# Shaping a nanobody against a MarR family regulator

The target is a MarR family transcriptional regulator, a DNA-binding protein from Actinomycetes. The site is mostly helical, mixing charged side chains with aromatic and aliphatic ones, and the binder is a nanobody that meets it with all three CDR loops and part of its framework.

Target sequence: MNPAGDSATRGEESPPPYAAGAQLGWALAVVKRVFYDQVADSVRDLPGGPRGYLMLAALSLGRRPSQLALANQLGLDRTVVTYLLDELEAAGLVERRPDPSDRRARQVLITDAGSVALTEYSNRVGEDERRLLAPLTAAEAAAFSSMITRVARAAQNGPDAGGICPATDC

Starting nanobody: QVQLQESGGGLVQPGGSLRLSCIASGRTSDIYDIGWFRQVPGKERTFVSGIILSNGRTYYVNSVKGRFTISRDRAKNTVYLQMNSLKPEDTAVYYCAALDWWGRALYWGQGTQVTVSS

A model of the two together, with the target as the first chain:
């Protein structure tokens, strides 16, 4: 027992965080906003900004999707995709070629210049991620990234997902 | 939750001008940009123009570049679409939409009719 110092100190214990989900929801919103702002700044000179970045990343996988397939894969409005591809092609980062199996269809490809640009922007986004996770040790950052990715993948497959895969490897 | 309300549509002669307004209310923390879309009856809705909320960058489809200007008044939580040199082909219901990071339209307004006819 603690006879002398015990009488006053129990009043200082905080209750558990209030209602489940409130602290998690707050944390997710803050982290998302900070990360999105950092990435948007890092890729500001890329046509389409973050969406241009995601489009180049999708195309770097070596697939040659049609514009419709790319829109469906990324969950984007078809005419938003057309706009983004027009801007990226004007910048020399992508190109559209006739589909050899269907001359009415166009395949979308990343160019060599697009691949170089993607590497440069990927380095910047990687720095943004490291800055975001800087309060964590390296081991904690790796665990955090693994765990949140696992949760996100499960959520995409759930009954109320409504989610669009942000990456091409769904 | 975000609510969007368009106004400013109307009837105008070819070559004329209109300014559309989109008033956004509610929390915009999940919204990356505000975009304008338009729909001709019986056809799919198509993208027109957008403005990124964090940095103010604007973007336009080729058919409206040089004629339409999107802008934002942060104090009024309002996005404008100034439409100049209007053509009969611009006749449509115009909708504003709140888009997330990935470009999904999370919220839509009710639309405002623009008619370009003599």
């Amino acid at each position: 027992m603690n006879p002398a110092g015990d009488s006053a100190t129990r009043g200082e214990e905080s209750p558990p965080p209030y209602a489940a989900g409130a602290q998690l929801g707050w944390a997710l919103a803050v982290v998302k906003r900070v990360f999105y702002d950092q990435v948007a700044d890092s890729v500001r000179d890329l046509p389409g900004g973050p969406r241009g970045y995601l489009m180049l990343a999708a195309l770097s996988l070596g697939r040659r999707p049609s514009q419709l397939a790319l829109a469906n894969q990324l969950g984007l409005d078809r005419t938003v995709v057309t706009y983004l591809l027009d801007e990226l092609e004007a910048a020399g980062l992508v190109e559209r070629r006739p589909d050899p199996s269907d001359r009415r269809a166009r395949q979308v490809l990343i160019t060599d210049a697009g691949s170089v640009a993607l590497t440069e922007y990927s380095n910047r986004v990687g720095e943004d991620e490291r800055r975001l996770l800087a309060p964590l040790t390296a081991a904690e950052a790796a665990a955090f990234s693994s765990m949140i990715t696992r949760v996100a993948r499960a959520a995409q497959n759930g009954p109320d997902a409504g989610g669009i895969c942000p990456a091409t490897d769904c | 939750q975000v609510q969007l309300q368009e106004s400013g549509g109307g009837l105008v002669q070819p070559g004329g001008s209109l300014r559309l307004s989109c008033i956004a209310s509610g929390r915009t923390s999940d919204i990356y940009d505000i975009g304008w879309f338009r729909q001709v009856p019986g056809k799919e809705r198509t993208f027109v123009s957008g403005i990124i909320l964090s940095n103010g960058r604007t973007y336009y489809v080729n058919s409206v570049k040089g004629r339409f200007t999107i802008s934002r008044d942060r104090a009024k939580n309002t996005v404008y679409l100034q439409m100049n040199s209007l053509k009969p082909e611009d006749t449509a219901v115009y909708y504003c939409a709140a888009l997330d990071w990935w470009g999904r339209a999370l919220y839509w307004g009710q639309g405002t009719q623009v008619t370009v006819s003599s």

Every structure and binding effect here is a computational prediction, with no experimental measurement behind it. Residues are numbered sequentially along each chain, without an antibody numbering scheme. Each variant is built on the working design, the best so far, and compared with it.

## CDR3 and the edge of CDR2

We begin with Asp100 to Gln in the nanobody's CDR3, where the aspartate has a backbone hydrogen bond with the target's Arg51. The predicted effect on binding is strongly detrimental. The variant finds no reliable pose, so any explanation is tentative, but the short, acidic side chain may help hold the loop in shape.

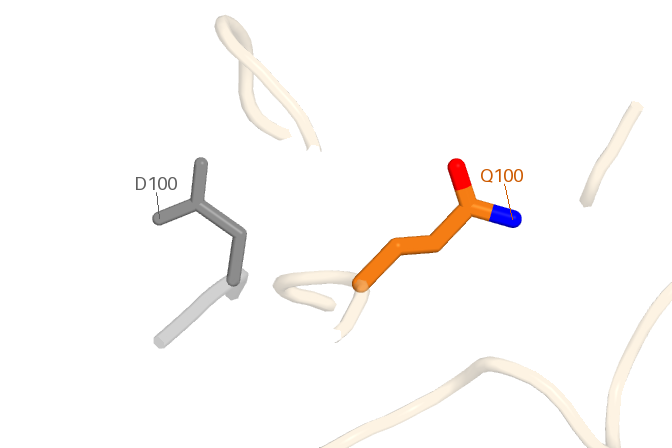
Asp100 to Gln laid onto the earlier design's pose, with no target residue close enough to draw; close-ups show the old side chain in gray, the new one in orange and target residues in blue. The close-ups each come from a single predicted structure, whose polar contacts are dashed; the text follows the consensus of the predictions, so the two can differ.

Asn55 to Asp changes a CDR2 residue that has no lasting contact with the target. The computed verdict is improved binding, and this becomes the working design. Asp55 forms a salt bridge with the target's Arg44, so charge pairing is a likely contributor. Elsewhere, the binder's Val61 now rests on Tyr83, while its Trp102 hydrogen bonds to Tyr36 and leans on Ile164.

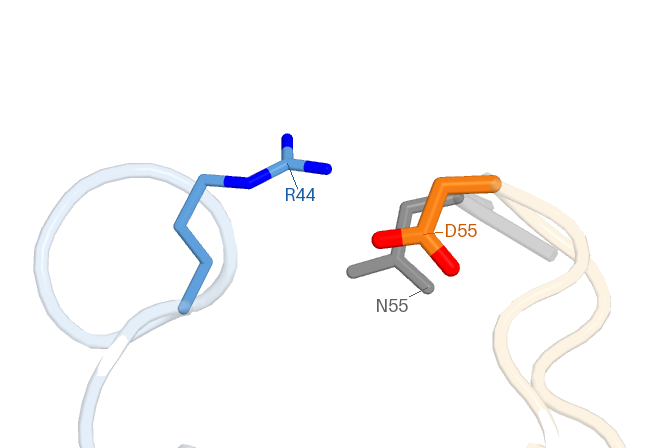
Asn55 to Asp, with the target's Arg44.

Back in CDR3, Leu99 to Phe replaces a residue that only grazes the target's Arg51. With this mutation, the binder is predicted to grip far more loosely than the working design. No dependable pose emerges; perhaps the rigid ring is too bulky for the base of the loop.

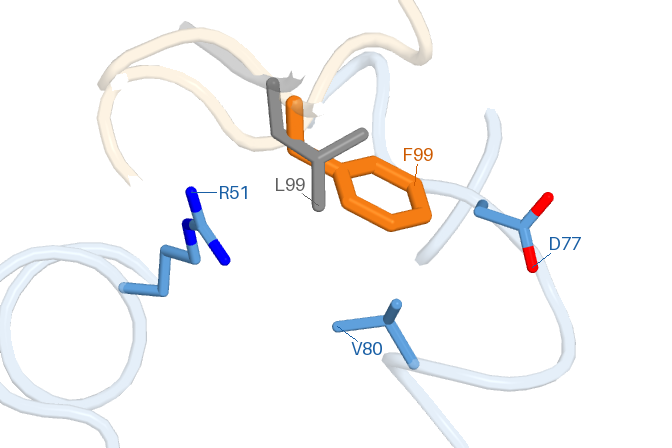
Leu99 to Phe, with the target's Arg51, Asp77 and Val80.

Trp101 to Phe alters a CDR3 residue that lies against the target's Tyr36, Val39 and Pro50 and has a backbone hydrogen bond to Arg51. Modelled affinity rises sharply, and the mutation is carried forward. Phe101 keeps those contacts and adds Ala40. The binder's Trp102 also reaches Pro50, while its Tyr32 eases away from Pro50 and Arg51. The smaller ring probably sits more snugly in this hydrophobic patch.

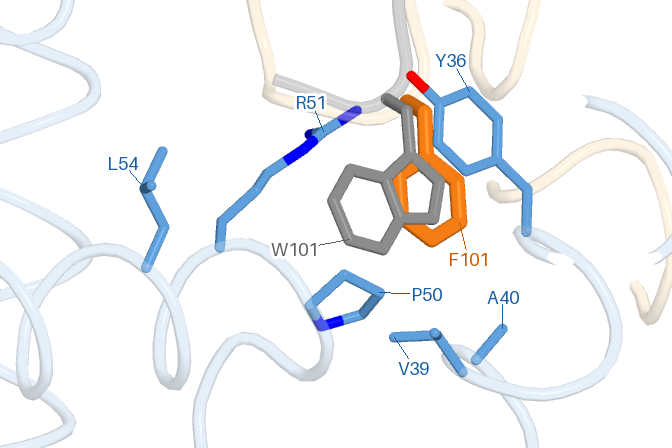
Trp101 to Phe, among the target's Tyr36, Val39, Ala40, Pro50, Arg51 and Leu54.

## CDR1, CDR2 and the far side of CDR3

In CDR1, Tyr32 to Phe removes the hydroxyl from a ring that now just brushes the target's Ala40, Pro50 and Arg51. It produces a large predicted loss in binding. Phe32 retains only a faint touch on Arg51, and so small a change in contacts does not explain the result.

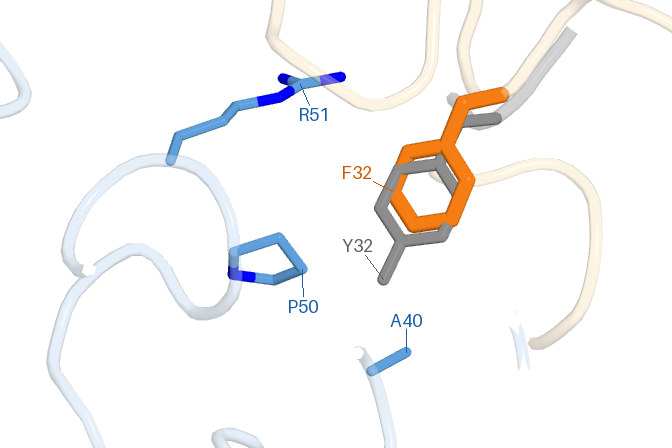
Tyr32 to Phe, with the target's Ala40, Pro50 and Arg51.

Arg57 to Trp swaps a CDR2 residue that hydrogen bonds to the backbone of the target's Arg44 but also brings two positive charges close together. The mutation is expected to lower affinity. Trp57 makes no stable contact, so it seems to give up the hydrogen bond without gaining enough from the relief of repulsion.

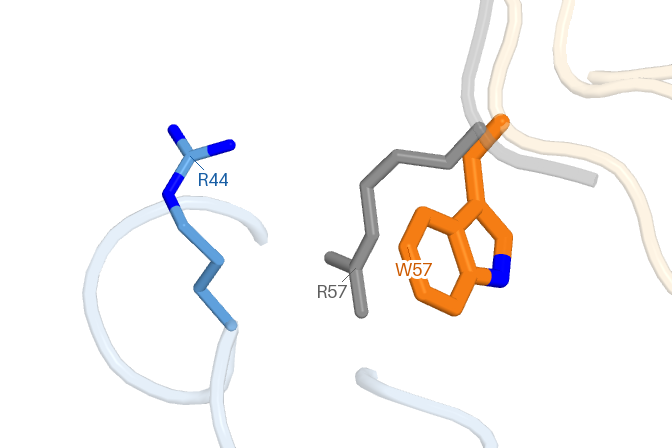
Arg57 to Trp, with the target's Arg44.

Asp30 to Trp changes the CDR1 residue that forms a salt bridge with the target's Lys32. The modelled effect on binding is very unfavorable. Trp30 lies against Ala29 and Lys32, but that packing appears to be a poor substitute for an opposite charge facing the lysine.

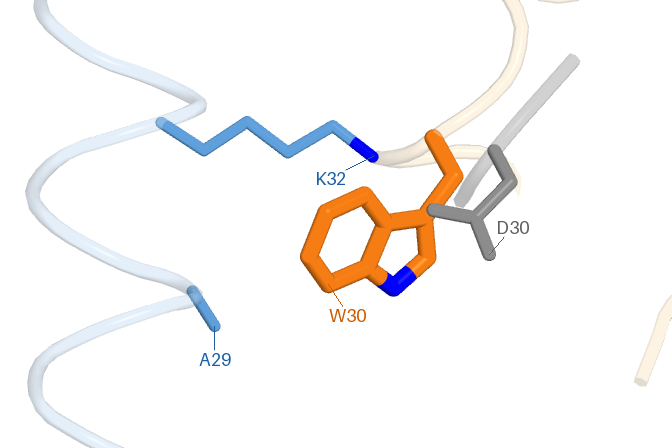
Asp30 to Trp, with the target's Ala29 and Lys32.

The next variant pairs Arg57 to Asn with Ala105 to Ile. The binder's Arg57 has its mixed relationship with the target's Arg44, while Ala105, in CDR3, has no persistent contact. Predicted binding improves, and both mutations join the working design. Asn57 stays clear of the target, and Ile105 settles against Asp77, which the binder's Phe37 stops touching. Reduced repulsion and new packing could each help, but neither mutation is tested alone.

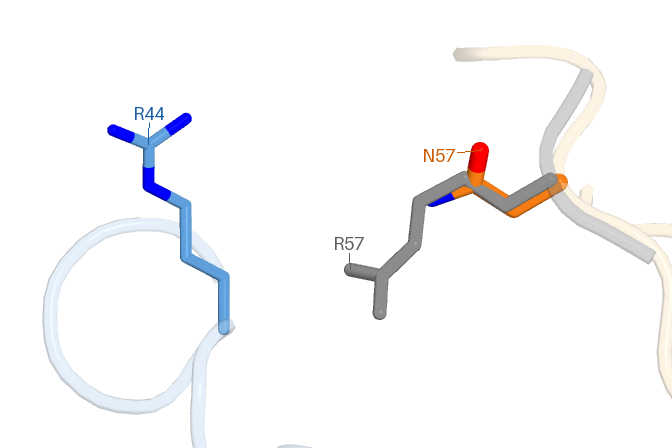
Arg57 to Asn, one of this variant's two mutations, with the target's Arg44.

Tyr32 to Gly strips the whole side chain from a CDR1 position that is skimming the target's Ala40 and Arg51. The binder is now expected to hold on more loosely than the working design. Gly32 has no regular contact, though the binder's Trp102 picks up Ile164. Since phenylalanine also fares poorly, the complete tyrosine may support the binder's own loops in a way the interface contacts do not reveal.

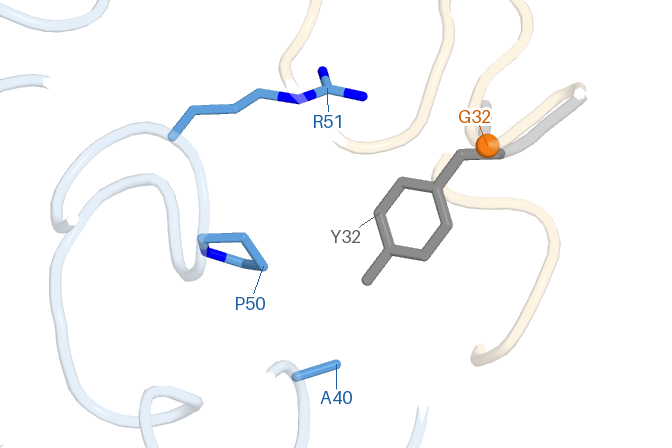
Tyr32 to Gly, with the target's Ala40, Pro50 and Arg51.

Ile105 to Arg puts a positive charge where the isoleucine rests on the target's Asp77. Computed affinity decreases. Arg105 forms no salt bridge, nor any other lasting contact. The framework's Thr46 and Phe47 also lose their hold on Thr79, although the binder's Phe37, Tyr32 and Leu99 gain packing on Thr79, Pro50 and Arg51, respectively. This suggests a shifted pose, and shows that nearby opposite charges need not pair.

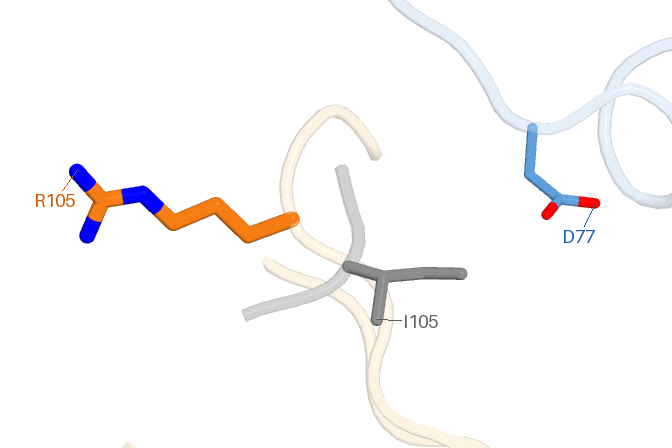
Ile105 to Arg, with the target's Asp77.

## Around the target's Tyr36 and Arg51

Phe101 to Trp restores the original CDR3 residue, replacing a ring that contacts the target's Tyr36, Val39, Ala40 and Pro50 and has a backbone hydrogen bond to Arg51. The result is a predicted loss in binding. Trp101 keeps everything but Ala40, yet the neighboring Trp102 loses its hydrogen bond to Tyr36 and its packing on Tyr36 and Pro50. The larger ring probably keeps its neighbor from seating well.

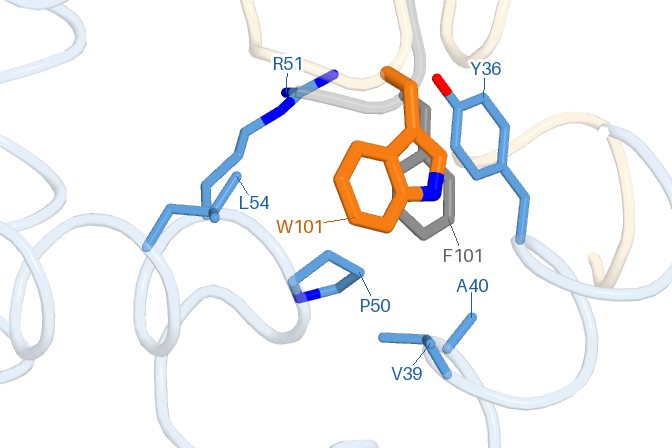
Phe101 to Trp, among the target's Tyr36, Val39, Ala40, Pro50, Arg51 and Leu54.

Asp33 to Thr takes the charge off a CDR1 residue that is salt-bridged to the target's Arg51. It is expected to lower affinity greatly. Thr33 makes no consistent contact, and the backbone hydrogen bonds linking the binder's Asp100 and Phe101 to Arg51 vanish too. The aspartate seems to hold the arginine where CDR3 can reach it.

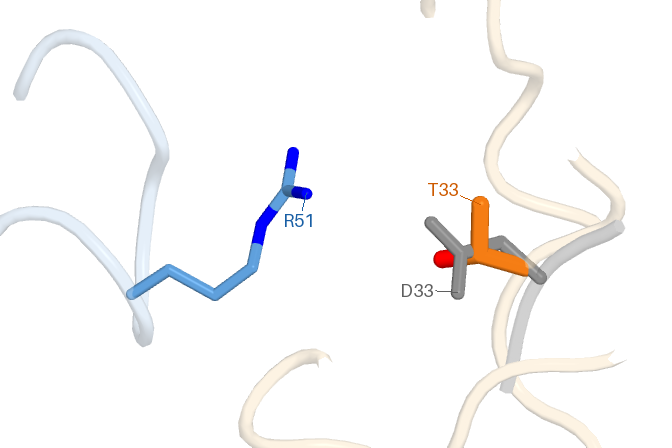
Asp33 to Thr, with the target's Arg51.

Leu99 to Asp places an acid at the CDR3 position that lightly touches the target's Arg51. The computed effect on binding is severely detrimental. Asp99 does form a salt bridge with Arg51, and the binder's Ser29, Tyr32 and Phe37 find new contacts. However, its Asp100 and Phe101 lose their backbone hydrogen bonds to Arg51, and Ile105 leaves Asp77. Taken with the phenylalanine variant, this suggests that leucine's size and hydrophobicity help keep CDR3 properly arranged.

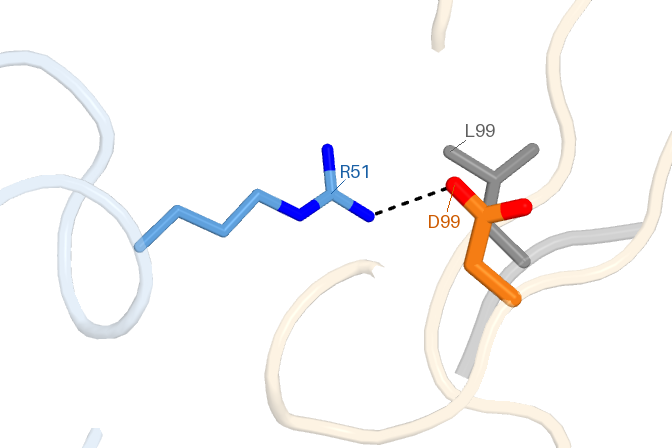
Leu99 to Asp, with the target's Arg51.

Trp102 to Val shrinks a CDR3 residue that hydrogen bonds to the target's Tyr36 and nestles against Tyr36, Pro50 and Leu54. The modelled verdict is worse binding. Val102 reaches only Leu54. Valine has neither the indole's breadth nor its hydrogen bond donor, which probably accounts for the loss.

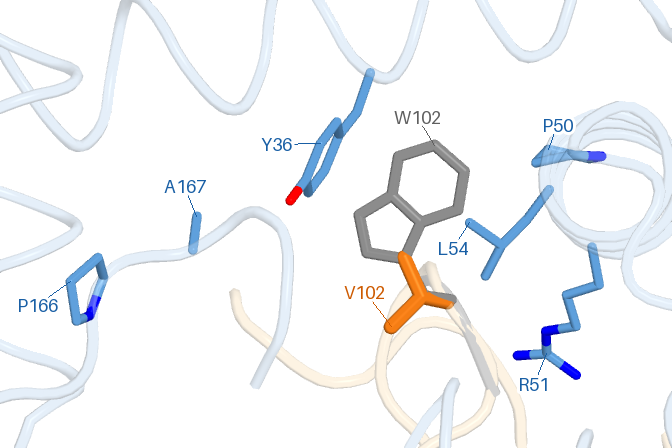
Trp102 to Val, with target residues including Tyr36, Pro50, Arg51 and Leu54.

In CDR2, Tyr59 to Asn replaces a side chain that hydrogen bonds to the target's Arg51 and packs against Tyr83. The predicted grip is looser than the working design's. Asn59 hardly reaches Tyr83, and the binder's Thr46 and Phe47 come off Thr79, while its Leu99 moves against Arg51. Tyrosine's length and ring likely let it span two parts of the site and steady the framework.

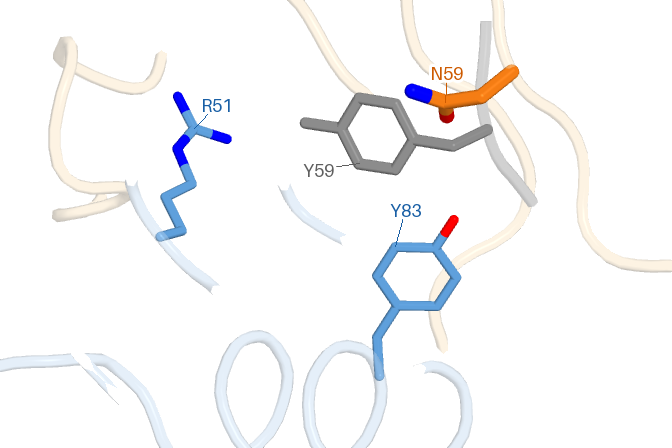
Tyr59 to Asn, with the target's Arg51 and Tyr83.

## Along the CDR3 loop

Asp100 to Leu puts a hydrophobic side chain at a binder position that has a backbone hydrogen bond with the target's Arg51. Predicted affinity falls steeply. As with glutamine, no trustworthy pose is found. Polar and nonpolar replacements fare alike, hinting that the loop depends on aspartate's particular charge or geometry.

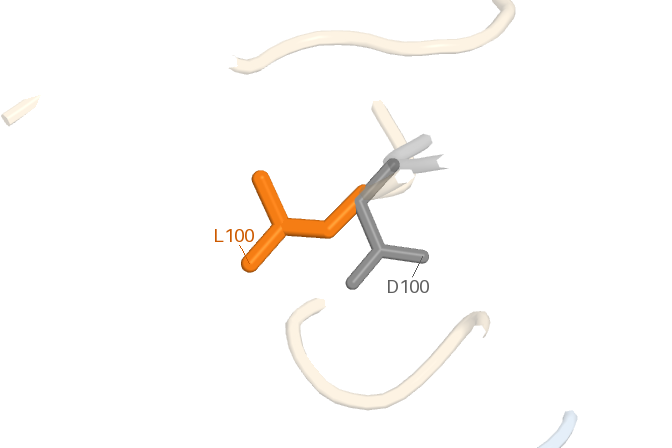
Asp100 to Leu laid onto the earlier design's pose, with no target residue near enough to draw.

Phe101 to Trp now comes together with Arg104 to Gln. The binder's Phe101 occupies the Tyr36 patch and bonds through the backbone to Arg51, while its Arg104 skims the target's Gly75 and Leu76. The pair produces a large computed loss in binding. Trp101 again misses Ala40, Trp102 loses its packing on Tyr36 and Pro50, and Gln104 only brushes Leu74, Gly75 and Leu76. The drop exceeds that for Phe101 to Trp alone, so Gln104 may add to the cost, though its contacts do not show why.

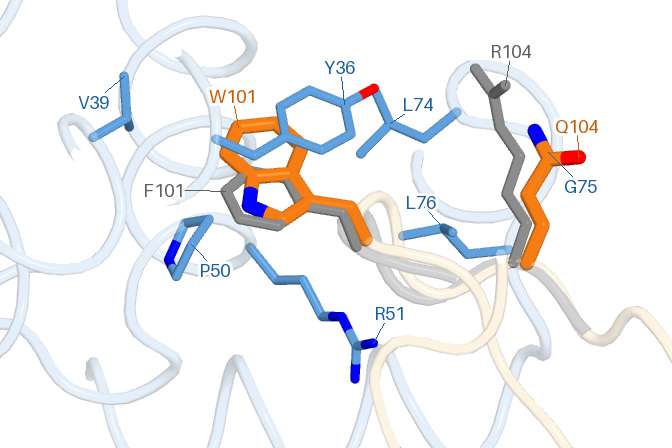
Phe101 to Trp and Arg104 to Gln, with target residues including Tyr36, Val39, Pro50, Gly75 and Leu76.

Gly103 to Thr adds a side chain where CDR3 makes only glancing contact with the target's Arg51 and Leu76. It is expected to reduce affinity substantially. Thr103 hydrogen bonds to Arg51 and presses on Arg51 and Val80, but the binder's Phe101 loses Ala40. The branched residue may crowd the interface or strain a turn that suits glycine, outweighing its new contacts.

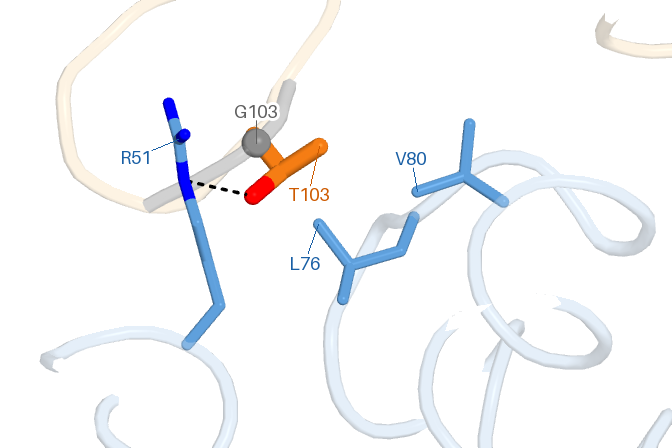
Gly103 to Thr, with the target's Arg51, Leu76 and Val80.

## What this target wants from a binder

The best design overall carries Asn55 to Asp, Arg57 to Asn, Trp101 to Phe and Ala105 to Ile. It is predicted to bind far better than the starting nanobody, with a confidently modelled interface.

Final nanobody: QVQLQESGGGLVQPGGSLRLSCIASGRTSDIYDIGWFRQVPGKERTFVSGIILSDGNTYYVNSVKGRFTISRDRAKNTVYLQMNSLKPEDTAVYYCAALDFWGRILYWGQGTQVTVSS

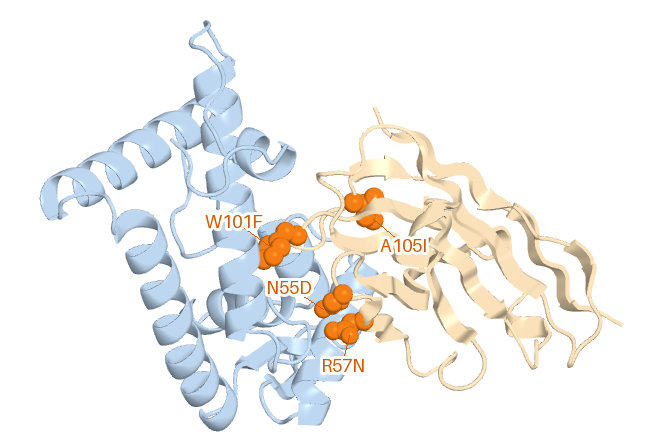
The whole final complex, with the target in pale blue, the binder in pale orange and side chains that differ from the start as orange spheres.

The predictions favor a binder organized around the target's Arg51: an acid at binder position 33, tyrosine at 59 to link Arg51 with Tyr83, and undisturbed backbone hydrogen bonds from Asp100 and Phe101. On the hydrophobic patch around the target's Tyr36 and Pro50, they favor the compact ring of Phe101 beside the broad, hydrogen bonding indole of Trp102.

At the edges, they favor Asp30 opposite the target's Lys32, and Asn57 together with a nonpolar Ile105 against Asp77. Asp55 is also preferred, although its salt bridge to Arg44 is not among the final contacts. The framework adds Glu44 paired with the target's Arg78, and Phe37, Thr46, Phe47 and Val61 along Thr79, Val80 and Tyr83, though none of these framework positions is varied.

The predictions argue against removing the acids at binder positions 30, 33 and 100, enlarging 101, shrinking 59 or 102, and placing tryptophan at 57 or arginine at 105. They also favor leaving Tyr32, Leu99 and Gly103 alone, however little these touch the target. Above all, they discourage adding a new bond to Arg51 at the expense of the contacts already around it.